Engineer: The target is an amino-acid N-acetyltransferase from Alphaproteobacteria, possibly one domain of it: MDAQQVSEGFDLANPGDAVAMTELARRAYAHYIPVINAVPVPMTADYAAHIWRDDVWVLRSGTSLAASLVLIRHPDHLLIESIAVDPEEQGKGRGRQLLDWARRRAADFGLSEIRLYTNVLMTENRAWYQRAGFAETHEEQRGDKRIVHMRLTM

The starting design is a 78-residue minibinder: MSMIDYMKEFLEEEKKSPIPIEKERFENAMEAIVAEIKKEGEKEEAEKIYEKLKKYMEENEGKDLLDVLSSFIEELEQ

The predicted pose of the binder on its target:
């Protein structure tokens, strides 16, 4: 990959990004608290752990994060564990940009499928993923939360 | 978990990747592991181990980073 593609704005997350990733998730997900009657997982995730375990990327805007992406490699798919876009970055195609990067990472890992799951009550997210080509496959009760699994075959 | 335990877990998982690990990814991971270790005495030891690893990496420049890590762990456990 040439330097231009590497500089498509994505940086590998470093340990110093962990706090900023939590703050970004709070900005991006807090409005869902009353919708799902719970704190969304991205707001409490251990990003420091993800940084050493997983495939973790950020988009920067000045001294803050415009977006973040946590990808977990599985034997037969790439899992989008979390995706966040700063509300101030809305309308700039950041969600598509993140998804295109996830597709690139899946290809780099030799994986033909990307999966995710989200709370069934996050209806805007579900609609967005469907427009991006994800198909809902099944729902699962996880404690007091109900989640829907989705996948994209490349 | 100890620093060595974290390094072993990282090594086991990263070896499954079909693409070579980049130095930036490797160093970010080691620093994140040190940050994960909260107990004061264990953190100081983790920092010392990471300093030794950095010197070991300099002595083994050009070699595959996962191979360097694997041999480093073996030496620590001798």
């Amino acid at each position: 990959m040439d330097a231009q593609q590497v500089s498509e704005g994505f940086d590998l997350a470093n340990p110093g990004d962990a706090v900023a990733m939590t703050e970004l998730a709070r900005r991006a997900y807090a409005h869902y608290i009353p919708v799902i009657n719970a704190v969304p997982v991205p707001m409490t995730a251990d990003y420091a752990a993800h940084i050493w375990r997983d495939d973790v990327w950020v988009l920067r805007s000045g001294t803050s994060l415009a977006a973040s992406l946590v990808l977990i490699r599985h034997p037969d798919h790439l899992l989008i564990e979390s995706i966040a876009v700063d509300p101030e970055e809305q309308g700039k195609g950041r969600g598509r940009q993140l998804l295109d990067w996830a597709r690139r990472r899946a290809a780099d890992f030799g994986l033909s499928e990307i999966r995710l799951y989200t709370n069934v009550l996050m209806t805007e997210n579900r609609a967005w993923y469907q427009r991006a080509g994800f198909a809902e496959t099944h729902e699962e009760q996880r404690g007091d939360k109900r989640i829907v699994h989705m996948r994209l075959t490349m | 978990m100890s620093m060595i335990d974290y390094m072993k877990e990282f090594l086991e998982e990263e070896k499954k990747s079909p693409i070579p690990i980049e130095k930036e990814r490797f160093e970010n991971a080691m620093e994140a592991i040190v940050a994960e270790i909260k107990k004061e005495g264990e953190k100081e030891e983790a920092e010392k181990i990471y300093e030794k690893l950095k010197k070991y990496m300099e002595e083994n420049e050009g070699k595959d980073l996962l191979d360097v890590l694997s041999s480093f762990i073996e030496e620590l456990e001798q």

How does it sit?

Analyst: The structures, like every gain, loss or tie in binding, are computed estimates rather than measurements. Two binder helices surround target W52, using Y6, E9 and F10 from the first and A29, A32 and I33 from the second. The second also lies along target L12 to P15, while the connecting loop reaches target D108 and F109.

Engineer: Binder Y6 rests against target W52. Would Y6K hurt binding?

Analyst: Yes, it's predicted to hurt badly, leaving no reliable binding arrangement. A flexible, charged lysine probably cannot replace an aromatic ring against tryptophan.

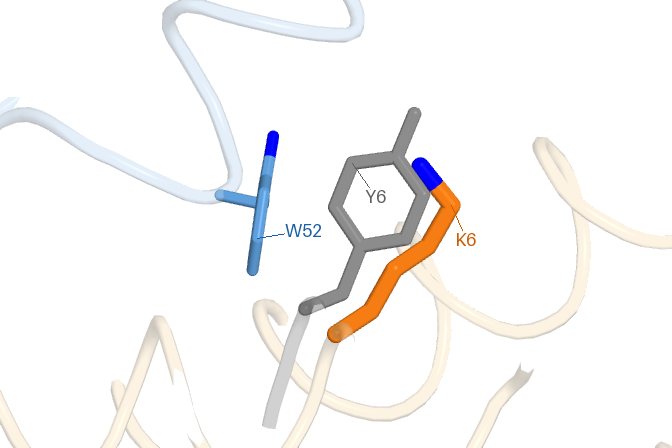
Y6K beside target W52, with the old side chain gray, the new one orange and target residues blue. Throughout, dashed lines are the polar contacts of just the one model drawn; the discussion ignores those that don't recur across predictions.

Engineer: Binder P18 touches target F109, and A29 touches target W52. What happens with P18Y plus A29I?

Analyst: Predicted binding gets much weaker, and the binder's placement becomes uncertain. Losing proline may loosen the loop, or isoleucine may crowd the tryptophan; the effects aren't separable.

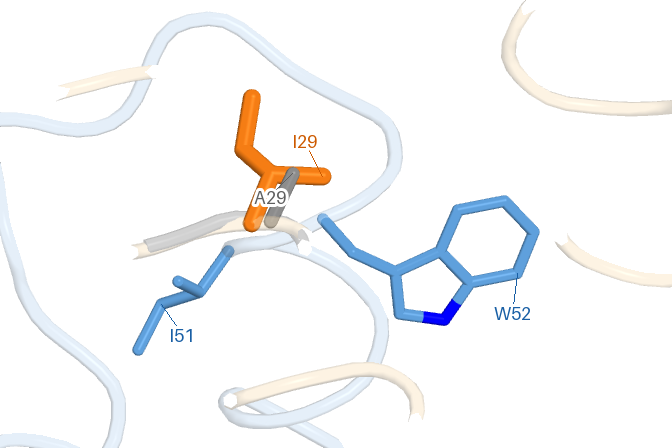
A29I overlaid on the parent pose, near target I51 and W52.

Engineer: Binder E9 lies against target W52 and forms a salt bridge with target R53. Characterise the outcome of E9D.

Analyst: Severely impaired binding is predicted, with no convincing fit. Aspartate keeps the charge but is one carbon shorter, so reach probably matters.

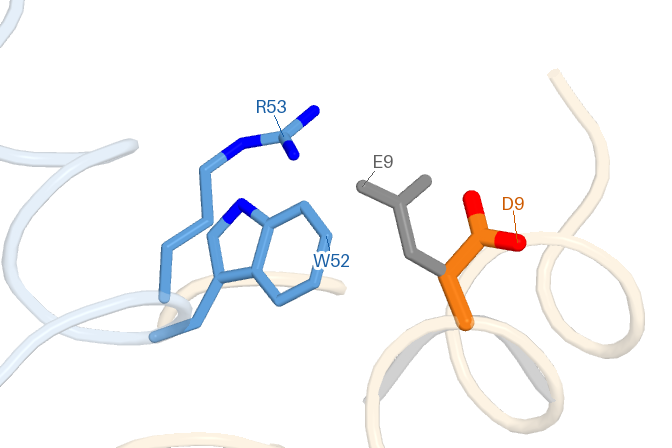
E9D overlaid on the parent pose, near target W52 and R53.

Engineer: On the binder's second helix, E24 contacts target L12. Would E24K hurt?

Analyst: No, likely no real effect on predicted binding. Lysine keeps that contact, suggesting charge matters little here. Binder E14 gains a salt bridge to target R73, while binder E36 leaves target A48 and A49. The mutation isn't kept.

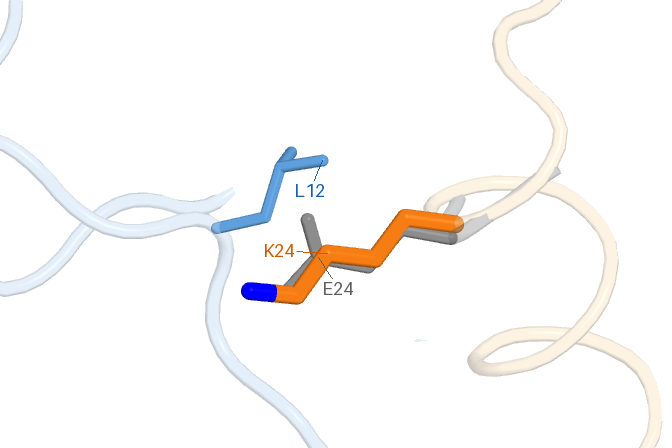
E24K beside target L12.

Engineer: Binder E13 hydrogen-bonds through its backbone to target R73, and binder E31 touches target P15. What happens with E13D plus E31L?

Analyst: Modelled binding gets weaker. Both contacts survive, and binder E14 gains a salt bridge to target R73, so the contacts don't explain the decline.

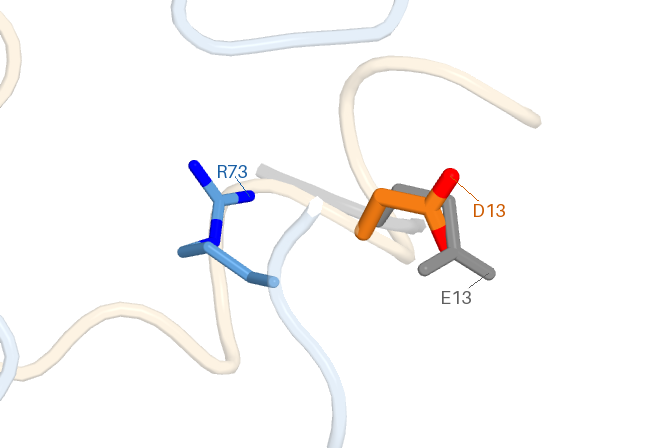
E13D beside target R73.

Engineer: Binder N28 hydrogen-bonds to target A13's backbone and nestles against target N14 and P15. How would you characterise N28Y?

Analyst: Greatly impaired binding is expected, without a dependable pose. Tyrosine probably sacrifices the hydrogen bond and is too bulky for that spot.

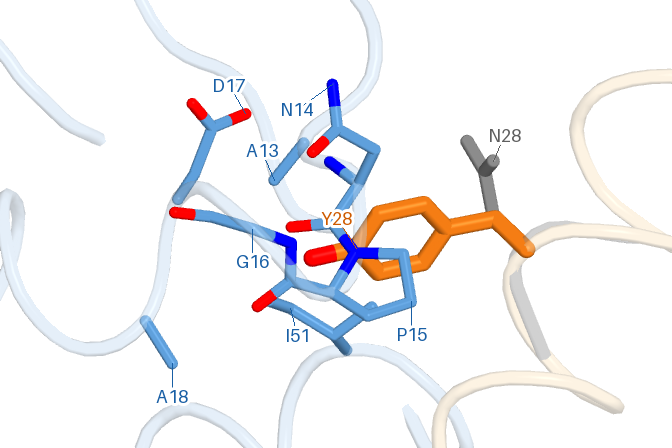
N28Y overlaid on the parent pose, near target A13 through A18 and I51.

Engineer: Binder F10 leans on target W52, while S17 in the loop grazes target R73 and F109. Would F10W plus S17D hurt?

Analyst: Yes, the prediction is far worse, with no settled placement. The larger ring may not fit, or the new charge may disturb the loop.

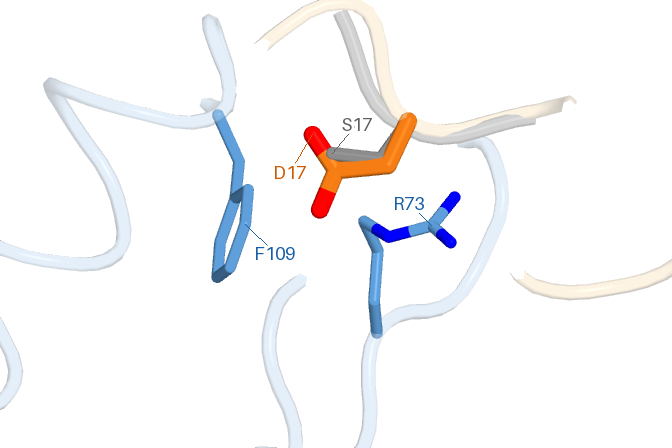
S17D overlaid on the parent pose, near target R73 and F109.

Engineer: Binder F10 and I33 both touch target W52. What if we go with F10Y and I33L?

Analyst: Computed binding gets much weaker, and no credible complex emerges. Both changes are conservative, which suggests a pocket too snug for an added hydroxyl, a shifted branch, or the two together.

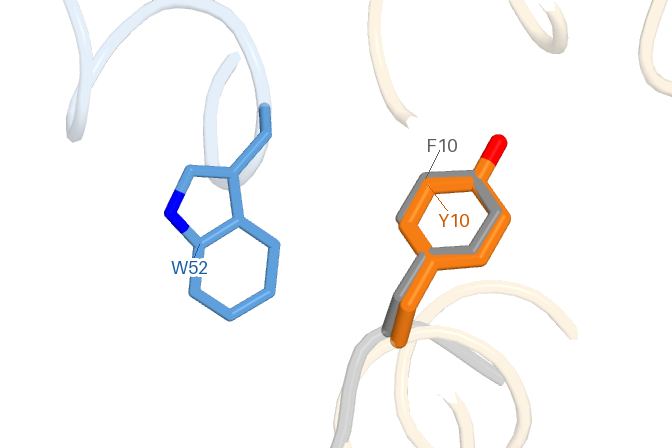
F10Y beside target W52.

Engineer: Binder A32 is tucked against target P15, I51 and W52. Characterise the outcome of A32E.

Analyst: Heavily impaired binding is predicted, with no clear docking position. Glutamate probably forces bulk and charge into a tight, nonpolar space.

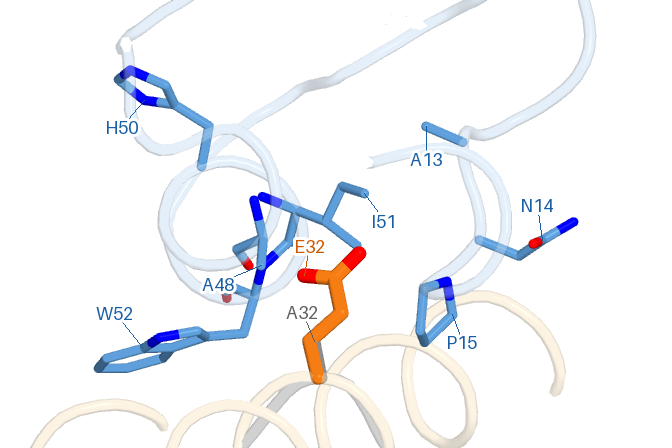
A32E overlaid on the parent pose, near target residues including P15, I51 and W52.

Engineer: Back at binder E13, with its backbone bond to target R73, would E13Y hurt?

Analyst: Yes, it's predicted to hurt a lot, and the mutant can't be placed reliably. A backbone bond alone doesn't explain that; perhaps the ring fits poorly.

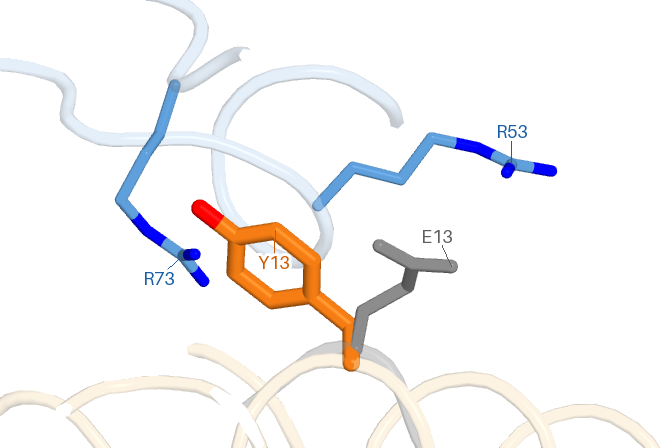
E13Y overlaid on the parent pose, near target R53 and R73.

Engineer: What happens with A32I, at the binder alanine touching target P15, I51 and W52?

Analyst: Expected binding falls sharply, with no trustworthy pose. Since nonpolar isoleucine fails as glutamate does, size is the likely limit.

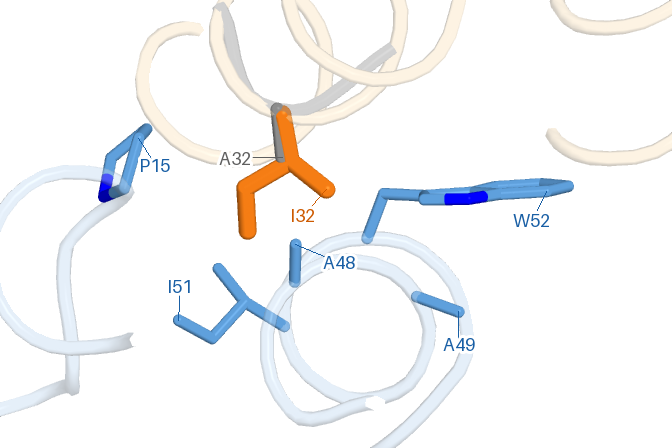
A32I overlaid on the parent pose, near target P15, A48, A49, I51 and W52.

Engineer: Binder E22 in the loop and A35 on the second helix make no consistent target contact. Characterise E22S plus A35M.

Analyst: Greatly improved binding is predicted, and this mutant becomes the parent sequence. M35 reaches target P15 and S22 brushes target L12, although binder R25 loses its hydrogen bond to target D54's backbone. Methionine plausibly extends the nonpolar interface, but neither mutation can be credited alone.

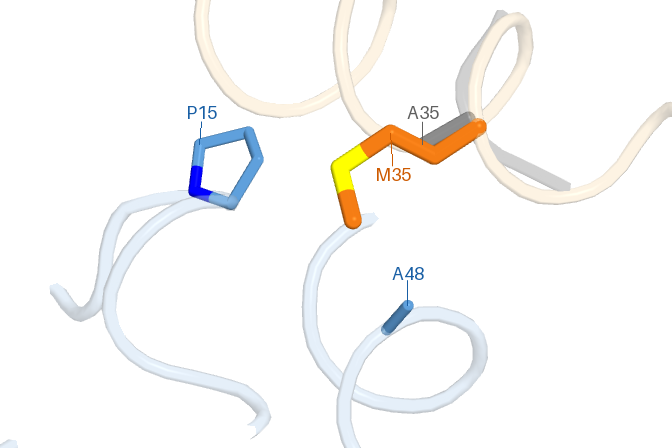
A35M beside target P15 and A48.

Engineer: Binder S22 now skims target L12, and I33 sits against target W52. Would S22F plus I33N hurt?

Analyst: Yes, a large loss is predicted, with the binding arrangement unresolved. Polar asparagine probably spoils the tryptophan's pocket, though phenylalanine could also disrupt the loop.

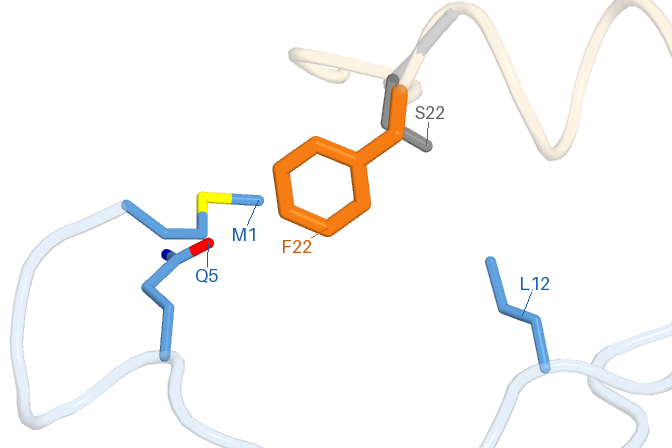
S22F overlaid on the parent pose, near target M1, Q5 and L12.

Engineer: Binder E36 touches target A48 and A49, close to target D46. What happens with E36V?

Analyst: Predicted binding improves, and E36V joins the parent sequence. Valine keeps both alanine contacts and adds target W52. It likely helps by removing repulsion between two negative charges and better matching a nonpolar patch.

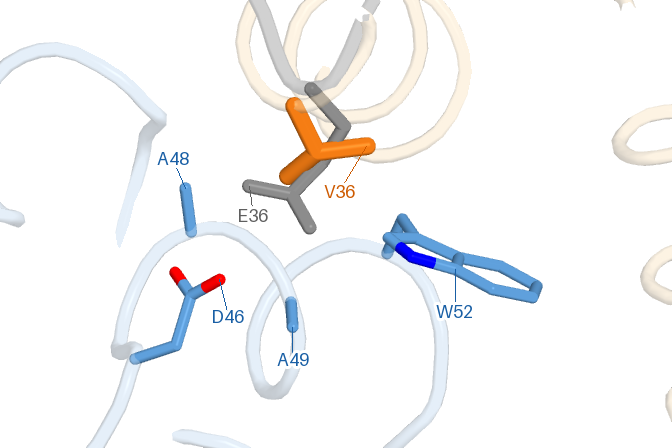
E36V beside target D46, A48, A49 and W52.

Engineer: Characterise E13Q, at the binder position whose backbone bonds to target R73.

Analyst: Essentially unchanged binding is predicted, so the parent sequence stays. Glutamine keeps that bond, contacts target R53 and hydrogen-bonds to its backbone. Binder K16 gains a backbone bond to target R73, while binder R25 leaves target L12. Glutamine resembles glutamate in shape, which may matter more here than charge.

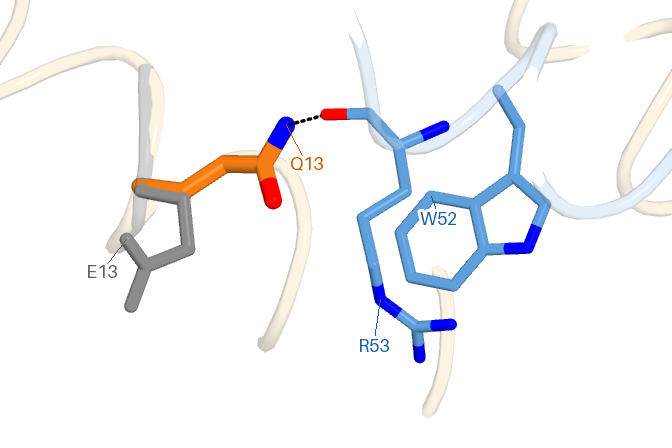
E13Q beside target W52 and R53.

Engineer: Binder I19 rests on target D108 and F109, and binder E31 on target P15. Would I19Q plus E31D hurt?

Analyst: Yes, it's predicted to hurt severely. D31 keeps its contact, but Q19 loses target F109 and only grazes target D108. Binder V36 loses target W52, though binder K39 gains a salt bridge to target D46. Lost nonpolar packing is a plausible cause, but either mutation could contribute.

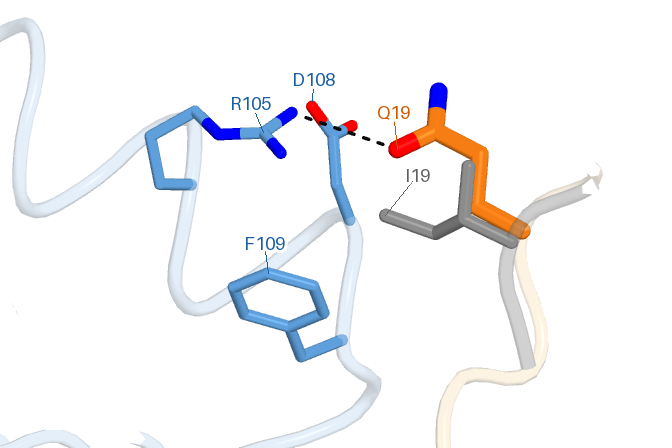
I19Q beside target R105, D108 and F109.

Engineer: Which design comes out best?

Analyst: The one carrying E22S, A35M and E36V, with a confidently modelled interface and far better predicted binding than the start: MSMIDYMKEFLEEEKKSPIPISKERFENAMEAIVMVIKKEGEKEEAEKIYEKLKKYMEENEGKDLLDVLSSFIEELEQ

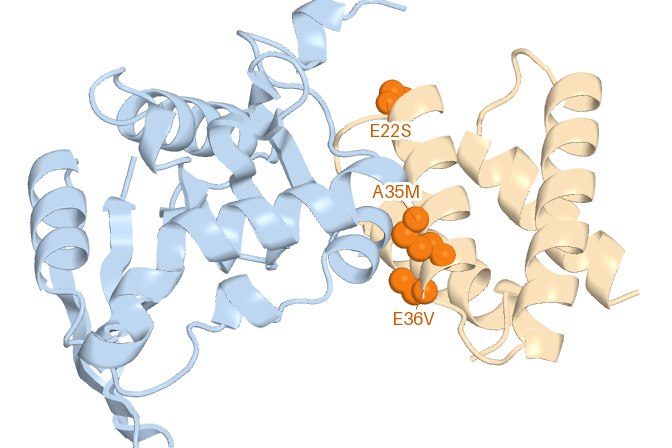
The final complex, with the target pale blue, the binder pale orange and the changed side chains as orange spheres.

Engineer: What does this target want from a binder?

Analyst: The predictions favor a close-fitting pocket around target W52: aromatic Y6 and F10, small A29 and A32, and nonpolar I33 and V36. Around it, they favor E9 long enough to reach target R53, compact N28 and long R25 bonding to the target backbone, and nonpolar P18 and I19 against target F109. S22 and M35 are favored as a pair, and the evidence at binder positions 10, 18, 19, 29 and 33 also comes only from paired mutations.

Lysine at binder position 24 and glutamine at 13 appear tolerated. The predictions argue against bulky replacements at binder positions 13, 28 and 32, an acid at 36 facing target D46, and reshaping or adding polarity to the core of the tryptophan pocket.